A binder to this site on the HTH cro/C1-type domain-containing protein from the Rhizobium/Agrobacterium group faced a problem of mixed chemistry. Helices presented leucines among charged side chains, beside a loop rich in polar groups. Covering such a surface means burying hydrocarbon while replacing the hydrogen bonds that its polar neighbours make with water.

The target sequence was: MLTTLEVEVLRNMALVMEQEREKRGMTTRELARLCELSESDYLGILDGSVNLRLSAIDRIGSNLGIPLVQLFGGPSGKLSLS

The starting antibody Fv was: VH: QVQLVQSGAEVKKPGSSVKVSCKASGGTISKHIVSWVRQAPGQGLEWMGWIIAYYDATNYAQKFQGRVIITADESSNTAYMELNSLKSEDTAVYYCAKREFGFVFPPDEDYNSALGIWGQGTMVTVSS VL: DIVLTQTPLSLPVSLGDQASISCRSSQSLLNSYGNTLLHWYLQKPGQSPKLLIYKVSNRASGVPDRFSGSGSGTDFTLKISRVEAEDLGVYFCSQNVRIDNVTFGAGTKLELK

Here is the predicted structure of the unmutated complex.
Amino acid sequence: MLTTLEVEVLRNMALVMEQEREKRGMTTRELARLCELSESDYLGILDGSVNLRLSAIDRIGSNLGIPLVQLFGGPSGKLSLS
Amino acid sequence: QVQLVQSGAEVKKPGSSVKVSCKASGGTISKHIVSWVRQAPGQGLEWMGWIIAYYDATNYAQKFQGRVIITADESSNTAYMELNSLKSEDTAVYYCAKREFGFVFPPDEDYNSALGIWGQGTMVTVSS
Amino acid sequence: DIVLTQTPLSLPVSLGDQASISCRSSQSLLNSYGNTLLHWYLQKPGQSPKLLIYKVSNRASGVPDRFSGSGSGTDFTLKISRVEAEDLGVYFCSQNVRIDNVTFGAGTKLELK
Repeated sequence: MLTTLEVEVLRNMALVMEQEREKRGMTTRELARLCELSESDYLGILDGSVNLRLSAIDRIGSNLGIPLVQLFGGPSGKLSLS
Repeated sequence: QVQLVQSGAEVKKPGSSVKVSCKASGGTISKHIVSWVRQAPGQGLEWMGWIIAYYDATNYAQKFQGRVIITADESSNTAYMELNSLKSEDTAVYYCAKREFGFVFPPDEDYNSALGIWGQGTMVTVSS
Repeated sequence: DIVLTQTPLSLPVSLGDQASISCRSSQSLLNSYGNTLLHWYLQKPGQSPKLLIYKVSNRASGVPDRFSGSGSGTDFTLKISRVEAEDLGVYFCSQNVRIDNVTFGAGTKLELK
């Protein structure tokens, strides 16, 4: 069973990545490459048909230049804990 | 209700190509994953790949890499699957299929990624 | 690729029997969003496959409640509490844990004795 925090982090990361892609005017393929992801992994993150390791999340934040607190907290930058 | 209607049966010679169409009605395919699945006579189902037209994104099963090309024309709401260098073992019914609901982002509790809508199938026969 | 192994491959029944079909996966089908992406389809003779059960246990629209799915991790079961003539055909399990990797079991033919 996944915790609520893990699911919320994945959902928030997907939102931030798509916001960043649109801001930069990139295709899904270009954004995925920047994050060292395959395009299918990127689309899987958006669609909820993906398995990610924590190391991938750290690399996404680093390659996009986004602090992990912002990546985990979504577009607002705040992580919701329950 | 979305319906998928496929082009008619084809008979092909080895070494040739086939292009099967899949026209959707009752809803757009733009932001939907449209999958192609084939079934040889008396055999099981085999996934070939998919397209998301809105993102111009495709994915192919490794077995078909280099032989299959999946495309879409958003203006006609039609997806296509082209299989090249046909062999007798490519004789099969070819299906297009999609989820009942489109590409969901971000997913929710009602998330359903199963293939709920199928075309009628297109028989492709490859014989000398 | 994730391999799905169905047993039995052929299941002869009498109408009114309970039927049980197994699907075993080579890997866990639980994804990062907490969904177990194992689905069941029925293909009647001469027809396209039709979705019966999605995400292990959820019946698709219009599917009678005599169909039920269960399981977790790698072991899954489809049950039919009382087989009717319209239930005859080939049953496939399928997984799409990753968006780019879709596989099907070999099928189980439900047929009259």

All structures and outcomes were computed, and none of these antibodies was made or assayed. Residues are numbered sequentially along each chain; H: and L: mark the heavy and light chains, and unprefixed residues belong to the target. Each trial was compared with the parent sequence, the best design up to that point.

Trial 1 combined H:A57E, H:P106K and L:R98L, and underperformed severely in silico. In the parent sequence, H:Ala57 (CDR-H2) grazed Glu39, H:Pro106 (CDR-H3) rested on Leu15, and L:Arg98 (CDR-L3) formed a salt bridge with Asp41. The variant could not be placed reliably, so the new charges and the removed one all remained suspects.

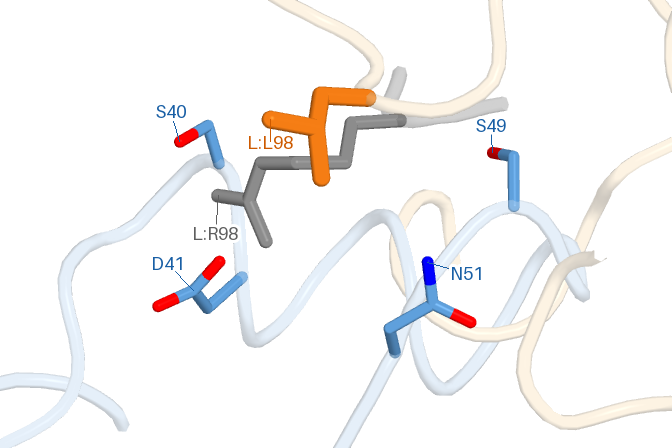
L:R98L is overlaid on the parent pose near Ser40 and Asp41, with the old side chain gray, the new one orange and target residues blue. Dashes in these pictures mark polar contacts in a single prediction; the text follows the consensus of the predictions, so the two can differ.

In trial 2, H:Y55F, H:R99Q and L:L30I were expected to hurt greatly. H:Tyr55 (CDR-H2) had covered Thr28 and Leu43, H:Arg99 (CDR-H3) had paired with Asp47, and L:Leu30 (CDR-L1) had skimmed Asn51. No dependable pose emerged, but removing the countercharge to Asp47 was a plausible cost.

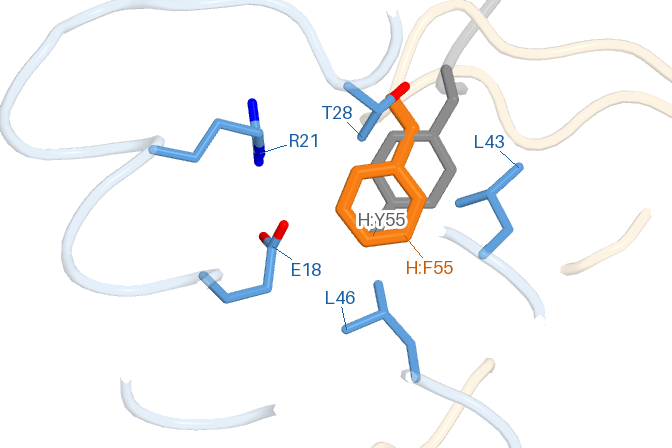
H:Y55F is shown with Thr28, Leu43 and Leu46.

Trial 3, with H:F103H, H:F105A and L:N96H, underperformed in silico. Within CDR-H3, H:Phe103 had lain against Leu46 and Asp47, and H:Phe105 against Ala14, Leu15, Glu18 and Leu46; L:Asn96 (CDR-L3) had scarcely reached Ser49. The new arrangement was uncertain, although alanine probably left much of that helical surface uncovered.

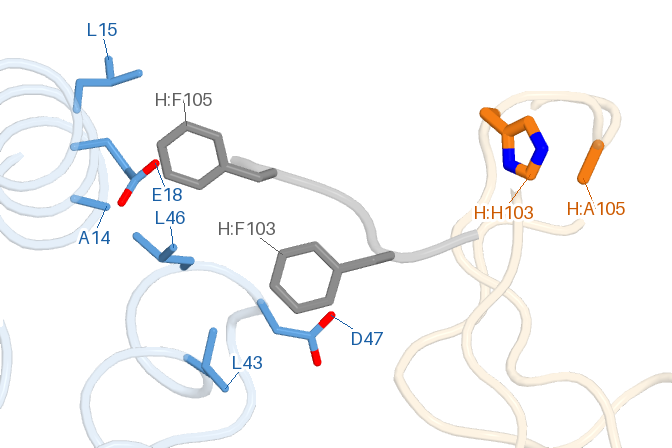
H:F105A and H:F103H are overlaid on the parent pose near Leu15, Leu46 and Asp47.

H:Y55P, L:S32A and L:R98N, in trial 4, were expected to hurt substantially. L:Ser32 (CDR-L1) had hydrogen-bonded with Val50, Asn51 and Leu52. Its hydroxyl disappeared together with the H:Tyr55 ring and the L:Arg98 charge, and without a credible pose these losses could not be weighed separately.

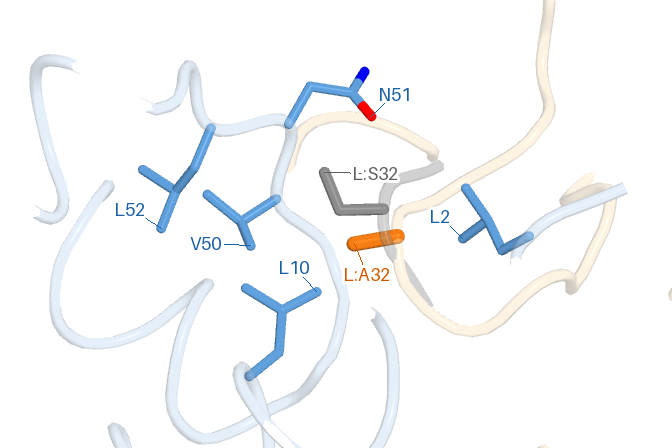
L:S32A is superimposed on the parent pose beside Val50, Asn51 and Leu52.

Trial 5 introduced H:I29F, H:F103T and L:Y33F, and outperformed the parent sequence in silico. L:Phe33 (CDR-L1) gave up the tyrosine's hydrogen bonds to the Leu10 and Ile45 backbones but stayed against Leu10 and Gly48. H:Thr103 only brushed Asp47, and neither residue at H:29 (CDR-H1) made lasting contact. Elsewhere, H:Ile52 gained packing against Leu43, and H:Tyr55 against Leu46, which may have compensated. All three mutations were carried forward.

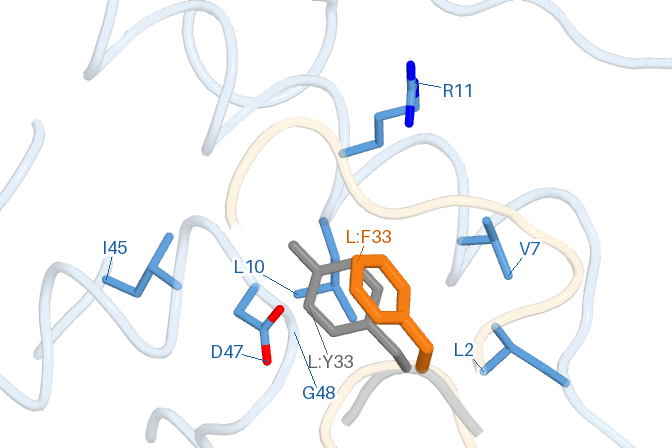
L:Y33F is shown with Leu10, Ile45 and Gly48.

In trial 6, L:I99Y underperformed by a wide margin in silico. L:Ile99 (CDR-L3) had fitted against Ser40, Leu43, Gly44 and Asp47 while its backbone bonded to that of Ser49. Tyrosine yielded no trustworthy pose, and was probably too large for this close approach to the helix.

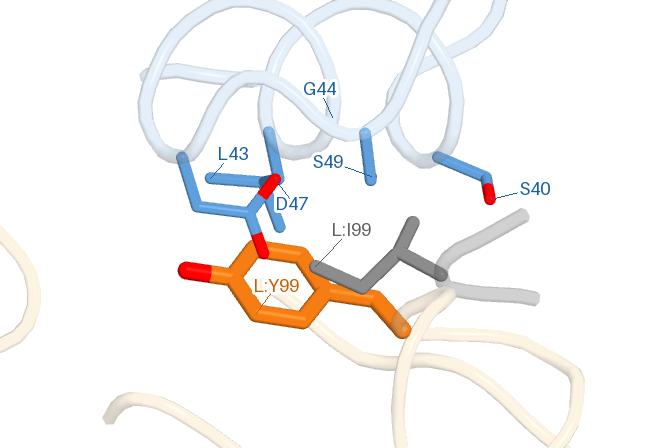
L:I99Y appears among Ser40, Leu43, Gly44, Asp47 and Ser49.

Trial 7 brought together H:Y55R, H:V104N and L:V97I, which were expected to hurt badly. H:Tyr55 and H:Val104 (CDR-H3) had both leaned on Leu46, whereas L:Val97 (CDR-L3) lightly touched Ser49 and Val50. Placement became unreliable, perhaps because arginine and asparagine made poor partners for a leucine surface.

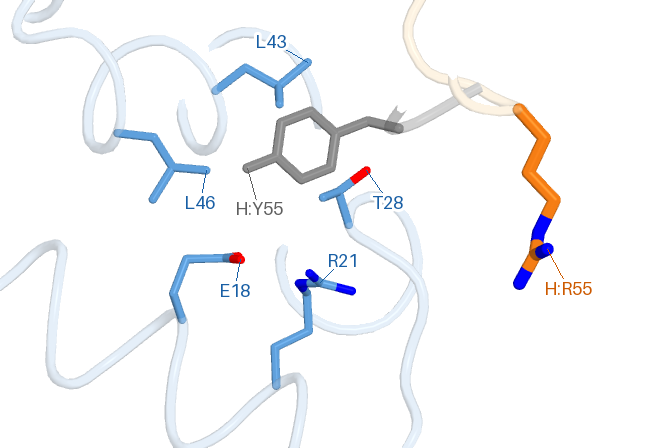
H:Y55R is overlaid on the parent pose near Arg21, Leu43 and Leu46.

With H:N59D, H:Y111I and L:F33L, trial 8 greatly underperformed in silico. H:Asn59 (CDR-H2) had only grazed Ser40, as had H:Tyr111 (CDR-H3) Asp47 and Ser49, while L:Phe33 sat against Leu10 and Gly48. Exchanging flat rings for branched side chains may have spoiled the fit, but no reliable pose supported this.

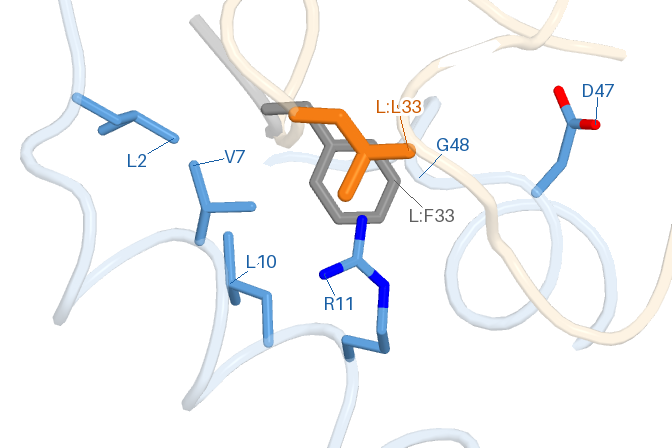
L:F33L is shown with Leu10, Arg11 and Gly48.

Trial 9 altered CDR-L1 through L:S32E, L:F33Y and L:G34S, a combination expected to hurt. L:Glu32 lost the serine's bond to the Val50 backbone. The restored L:Tyr33 lay at Val50 and Asn51 instead of Leu10 and Gly48, and L:Ser34 met Met1. Bonds from L:Asn31 to Gly48 and L:Ile99 to Ser49 also vanished, suggesting a slip along the target loop.

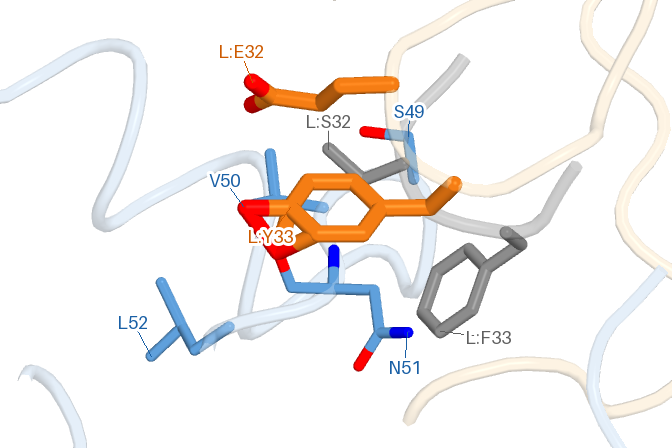
L:F33Y and L:S32E appear near Val50 and Asn51, with the parent overlaid on the new pose.

H:F105Y, alone in trial 10, underperformed sharply in silico. The phenylalanine had nestled among Ala14, Leu15, Glu18 and Leu46, and adding a hydroxyl left no convincing pose. That largely nonpolar niche may have lacked either room or a hydrogen-bond partner for it.

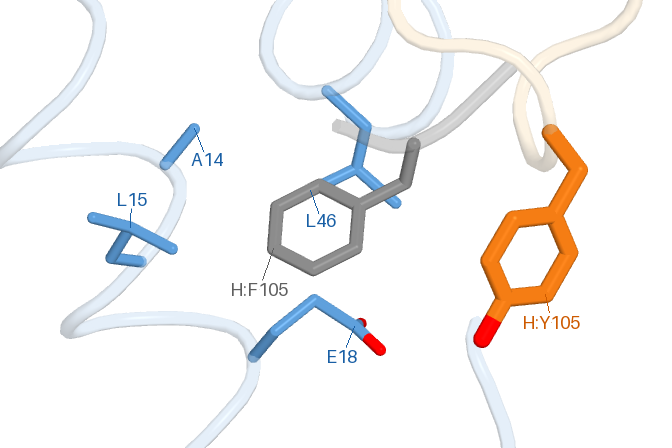
H:F105Y is superimposed on the parent pose among Ala14, Leu15, Glu18 and Leu46.

In trial 11, H:I52K, H:R99K and L:V97A were expected to hurt severely. H:Ile52 (CDR-H2) had covered Leu43, an unpromising neighbour for a charge. Lysine at H:99 could still attract Asp47 but lacked arginine's forked hydrogen-bonding group, and L:Ala97 shortened a marginal contact residue. Any might have contributed, as the variant's position was unresolved.

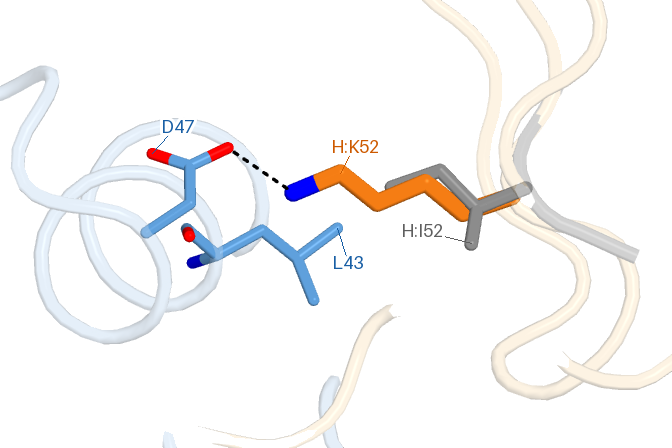
H:I52K is shown with Leu43 and Asp47.

Trial 12 made the single mutation L:R98Q and underperformed heavily in silico. Neutral glutamine could not keep the salt bridge to Asp41, and no dependable pose was found. This particular parent sequence appeared to rely on the arginine.

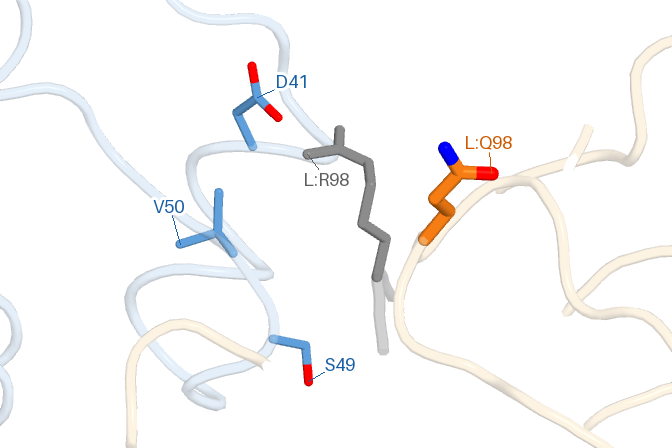
L:R98Q is overlaid on the parent pose near Asp41, Ser49 and Val50.

Trial 13 combined H:V104Q, H:G116E and L:R98Q, and outperformed the parent sequence in silico. L:Gln98 merely brushed Ser49 and Asn51, H:Gln104 surrendered the valine's packing, and position H:116 (CDR-H3) still made no steady contact. H:Phe101 (CDR-H3), however, settled onto Leu43, Leu46 and Asp47, while H:Ile52 left Leu43, H:Tyr55 left Leu46 and H:Phe105 left Glu18. One or both heavy-chain mutations apparently offset the missing salt bridge, perhaps through this repacking. All three were retained.

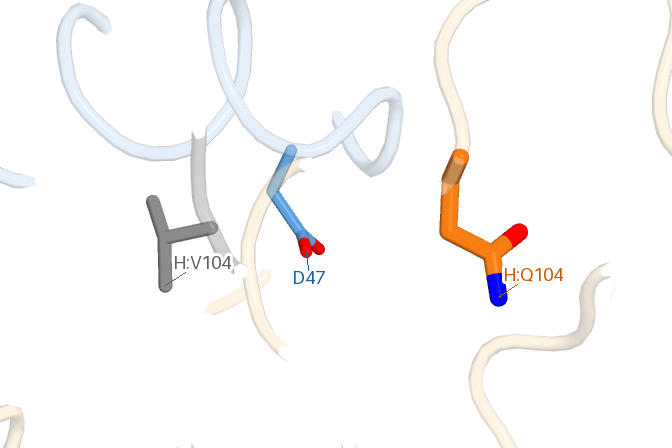
H:V104Q appears beside Asp47, with the parent overlaid on the new pose.

In trial 14, L:N31D was expected to hurt. L:Asn31 (CDR-L1) had hydrogen-bonded to the Gly48 backbone, which aspartate hardly touched, probably because a carboxylate cannot donate a hydrogen to a carbonyl. L:Phe33 also lost contact with Ile45, and L:Val97 lost a backbone bond with Val50.

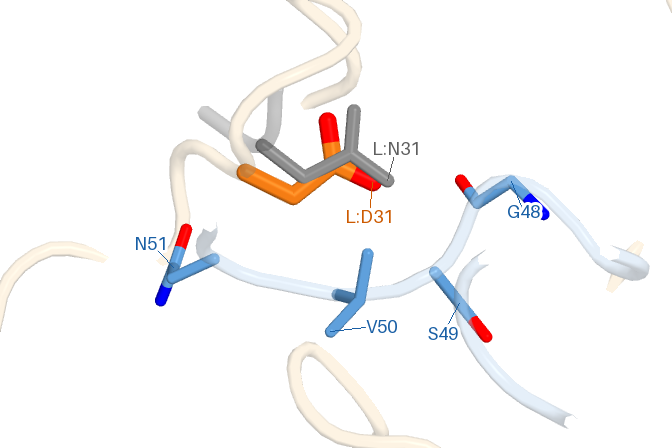
L:N31D is shown with Gly48, Ser49, Val50 and Asn51.

H:N59T, H:G102D and L:V97A underperformed in silico in trial 15. Each position lost a hydrogen bond: H:Asn59 to Ser40, the H:Gly102 (CDR-H3) backbone to Asp47, and the L:Val97 backbone to Val50. Repulsion between H:Asp102 and Asp47 may have contributed. L:Ser32 also lost bonds to Val50 and Asn51, and new contacts with Arg29, Glu39 and Gly48 evidently did not compensate.

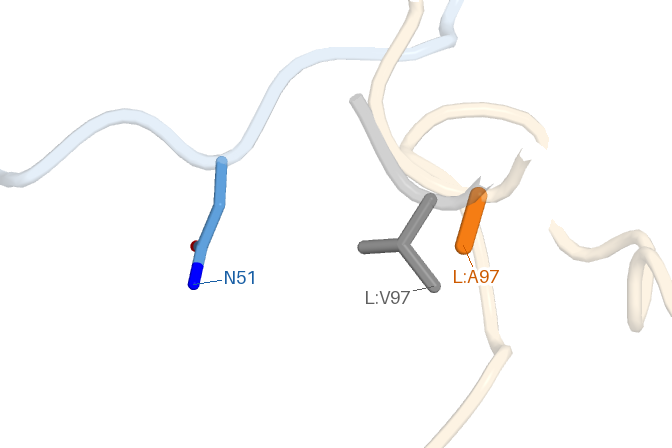
L:V97A is shown with Asn51.

Trial 16, comprising H:N59I, H:F101M and L:S32V, was expected to hurt greatly. H:Ile59 replaced the Ser40 hydrogen bond with packing, H:Met101 missed Leu43, and L:Val32 bonded to the Gly48 backbone instead of Val50, Asn51 and Leu52. H:Tyr55 gained contacts, but H:Phe105 withdrew from Ala14 and Leu46, and L:Asn31 lost its Gly48 bond. The added packing seemed a poor exchange.

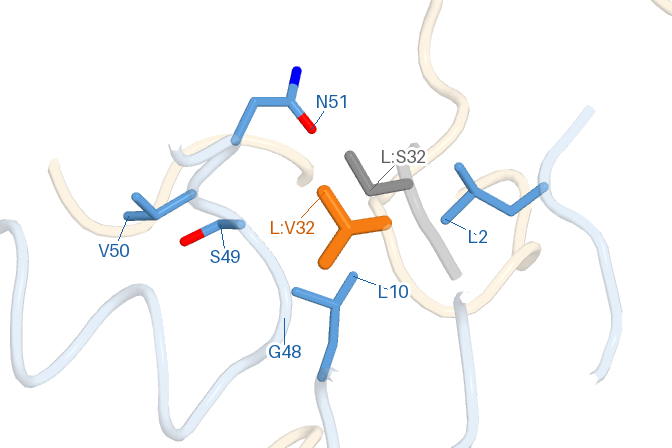
L:S32V appears near Leu10, Gly48 and Asn51, with the parent overlaid on the new pose.

In trial 17, L:V97T was expected to help, and it entered the parent sequence. Threonine preserved valine's branched shape and its backbone bond with Val50, while H:Phe105 lost contact with Ala14. These contacts did not explain the gain.

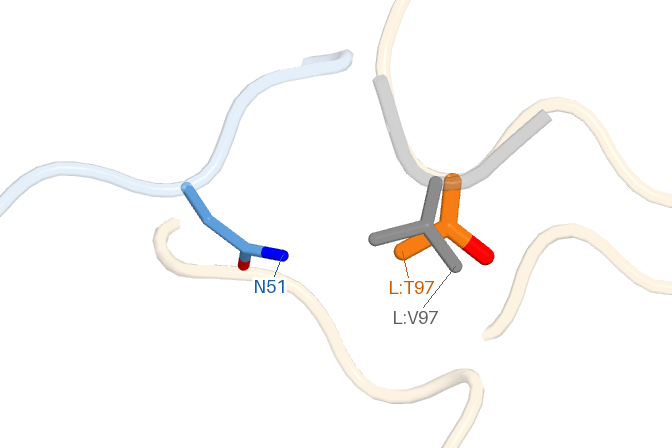
L:V97T is shown with Asn51.

Trial 18 introduced H:E109P and roughly matched the parent sequence in silico. Neither glutamate nor proline at this CDR-H3 position engaged the target steadily, consistent with the indifferent result. The mutation was not kept.

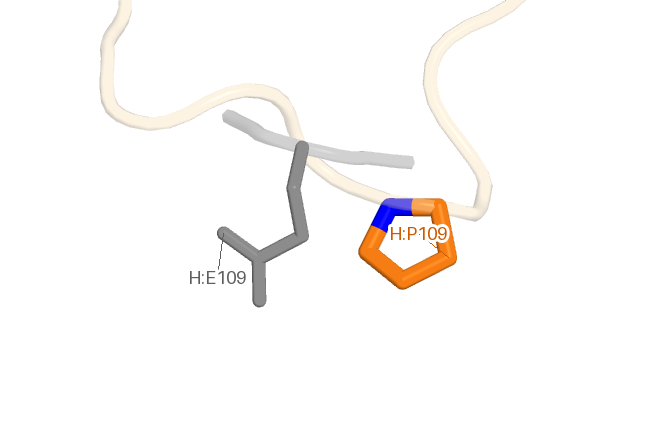
H:E109P is shown with the parent overlaid on the new pose and no target residue nearby.

The best design was therefore that of trial 17, carrying H:I29F, H:F103T, H:V104Q, H:G116E, L:Y33F, L:V97T and L:R98Q. It far outperformed the starting antibody in silico, and its interface was predicted with moderate confidence.

Its sequence was: VH: QVQLVQSGAEVKKPGSSVKVSCKASGGTFSKHIVSWVRQAPGQGLEWMGWIIAYYDATNYAQKFQGRVIITADESSNTAYMELNSLKSEDTAVYYCAKREFGTQFPPDEDYNSALEIWGQGTMVTVSS VL: DIVLTQTPLSLPVSLGDQASISCRSSQSLLNSFGNTLLHWYLQKPGQSPKLLIYKVSNRASGVPDRFSGSGSGTDFTLKISRVEAEDLGVYFCSQNTQIDNVTFGAGTKLELK

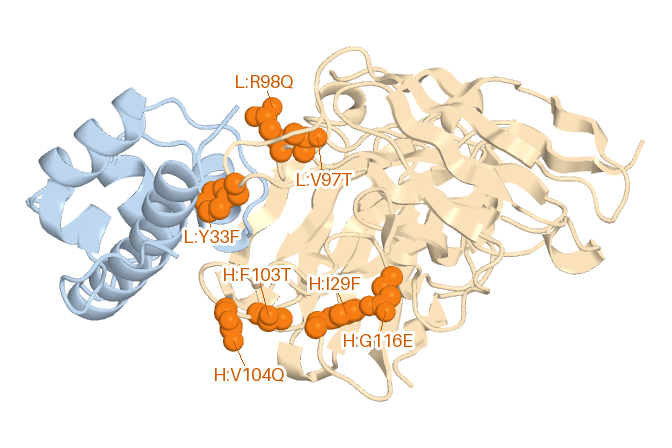
The final complex is shown with the target pale blue, the binder pale orange and the mutated side chains as orange spheres.

Overall, the predictions favored a binder that covered the helix around Leu43 while hydrogen-bonding along the loop from Gly48 to Leu52. On the helices, this meant aromatic residues at H:50, H:55 and H:101 around Leu43, phenylalanine at H:105 against Leu15, a compact isoleucine at L:99, and L:Asp100 bonded to Ser40. Asp47 was met by the charge of H:Arg99 and by hydrogen bonds from H:Tyr111 and the H:Gly102 backbone. Along the loop, the models favored a neutral donor at L:31, a small serine at L:32, a ring at L:33 reaching Leu10, and threonine over valine at L:97.

The clearest predicted liabilities, each isolated by a single mutation, were tyrosine at L:99 or H:105, aspartate at L:31, and glutamine at L:98 without accompanying CDR-H3 changes. The other preferences rested on combined mutations or modelled contacts alone, and were less certain.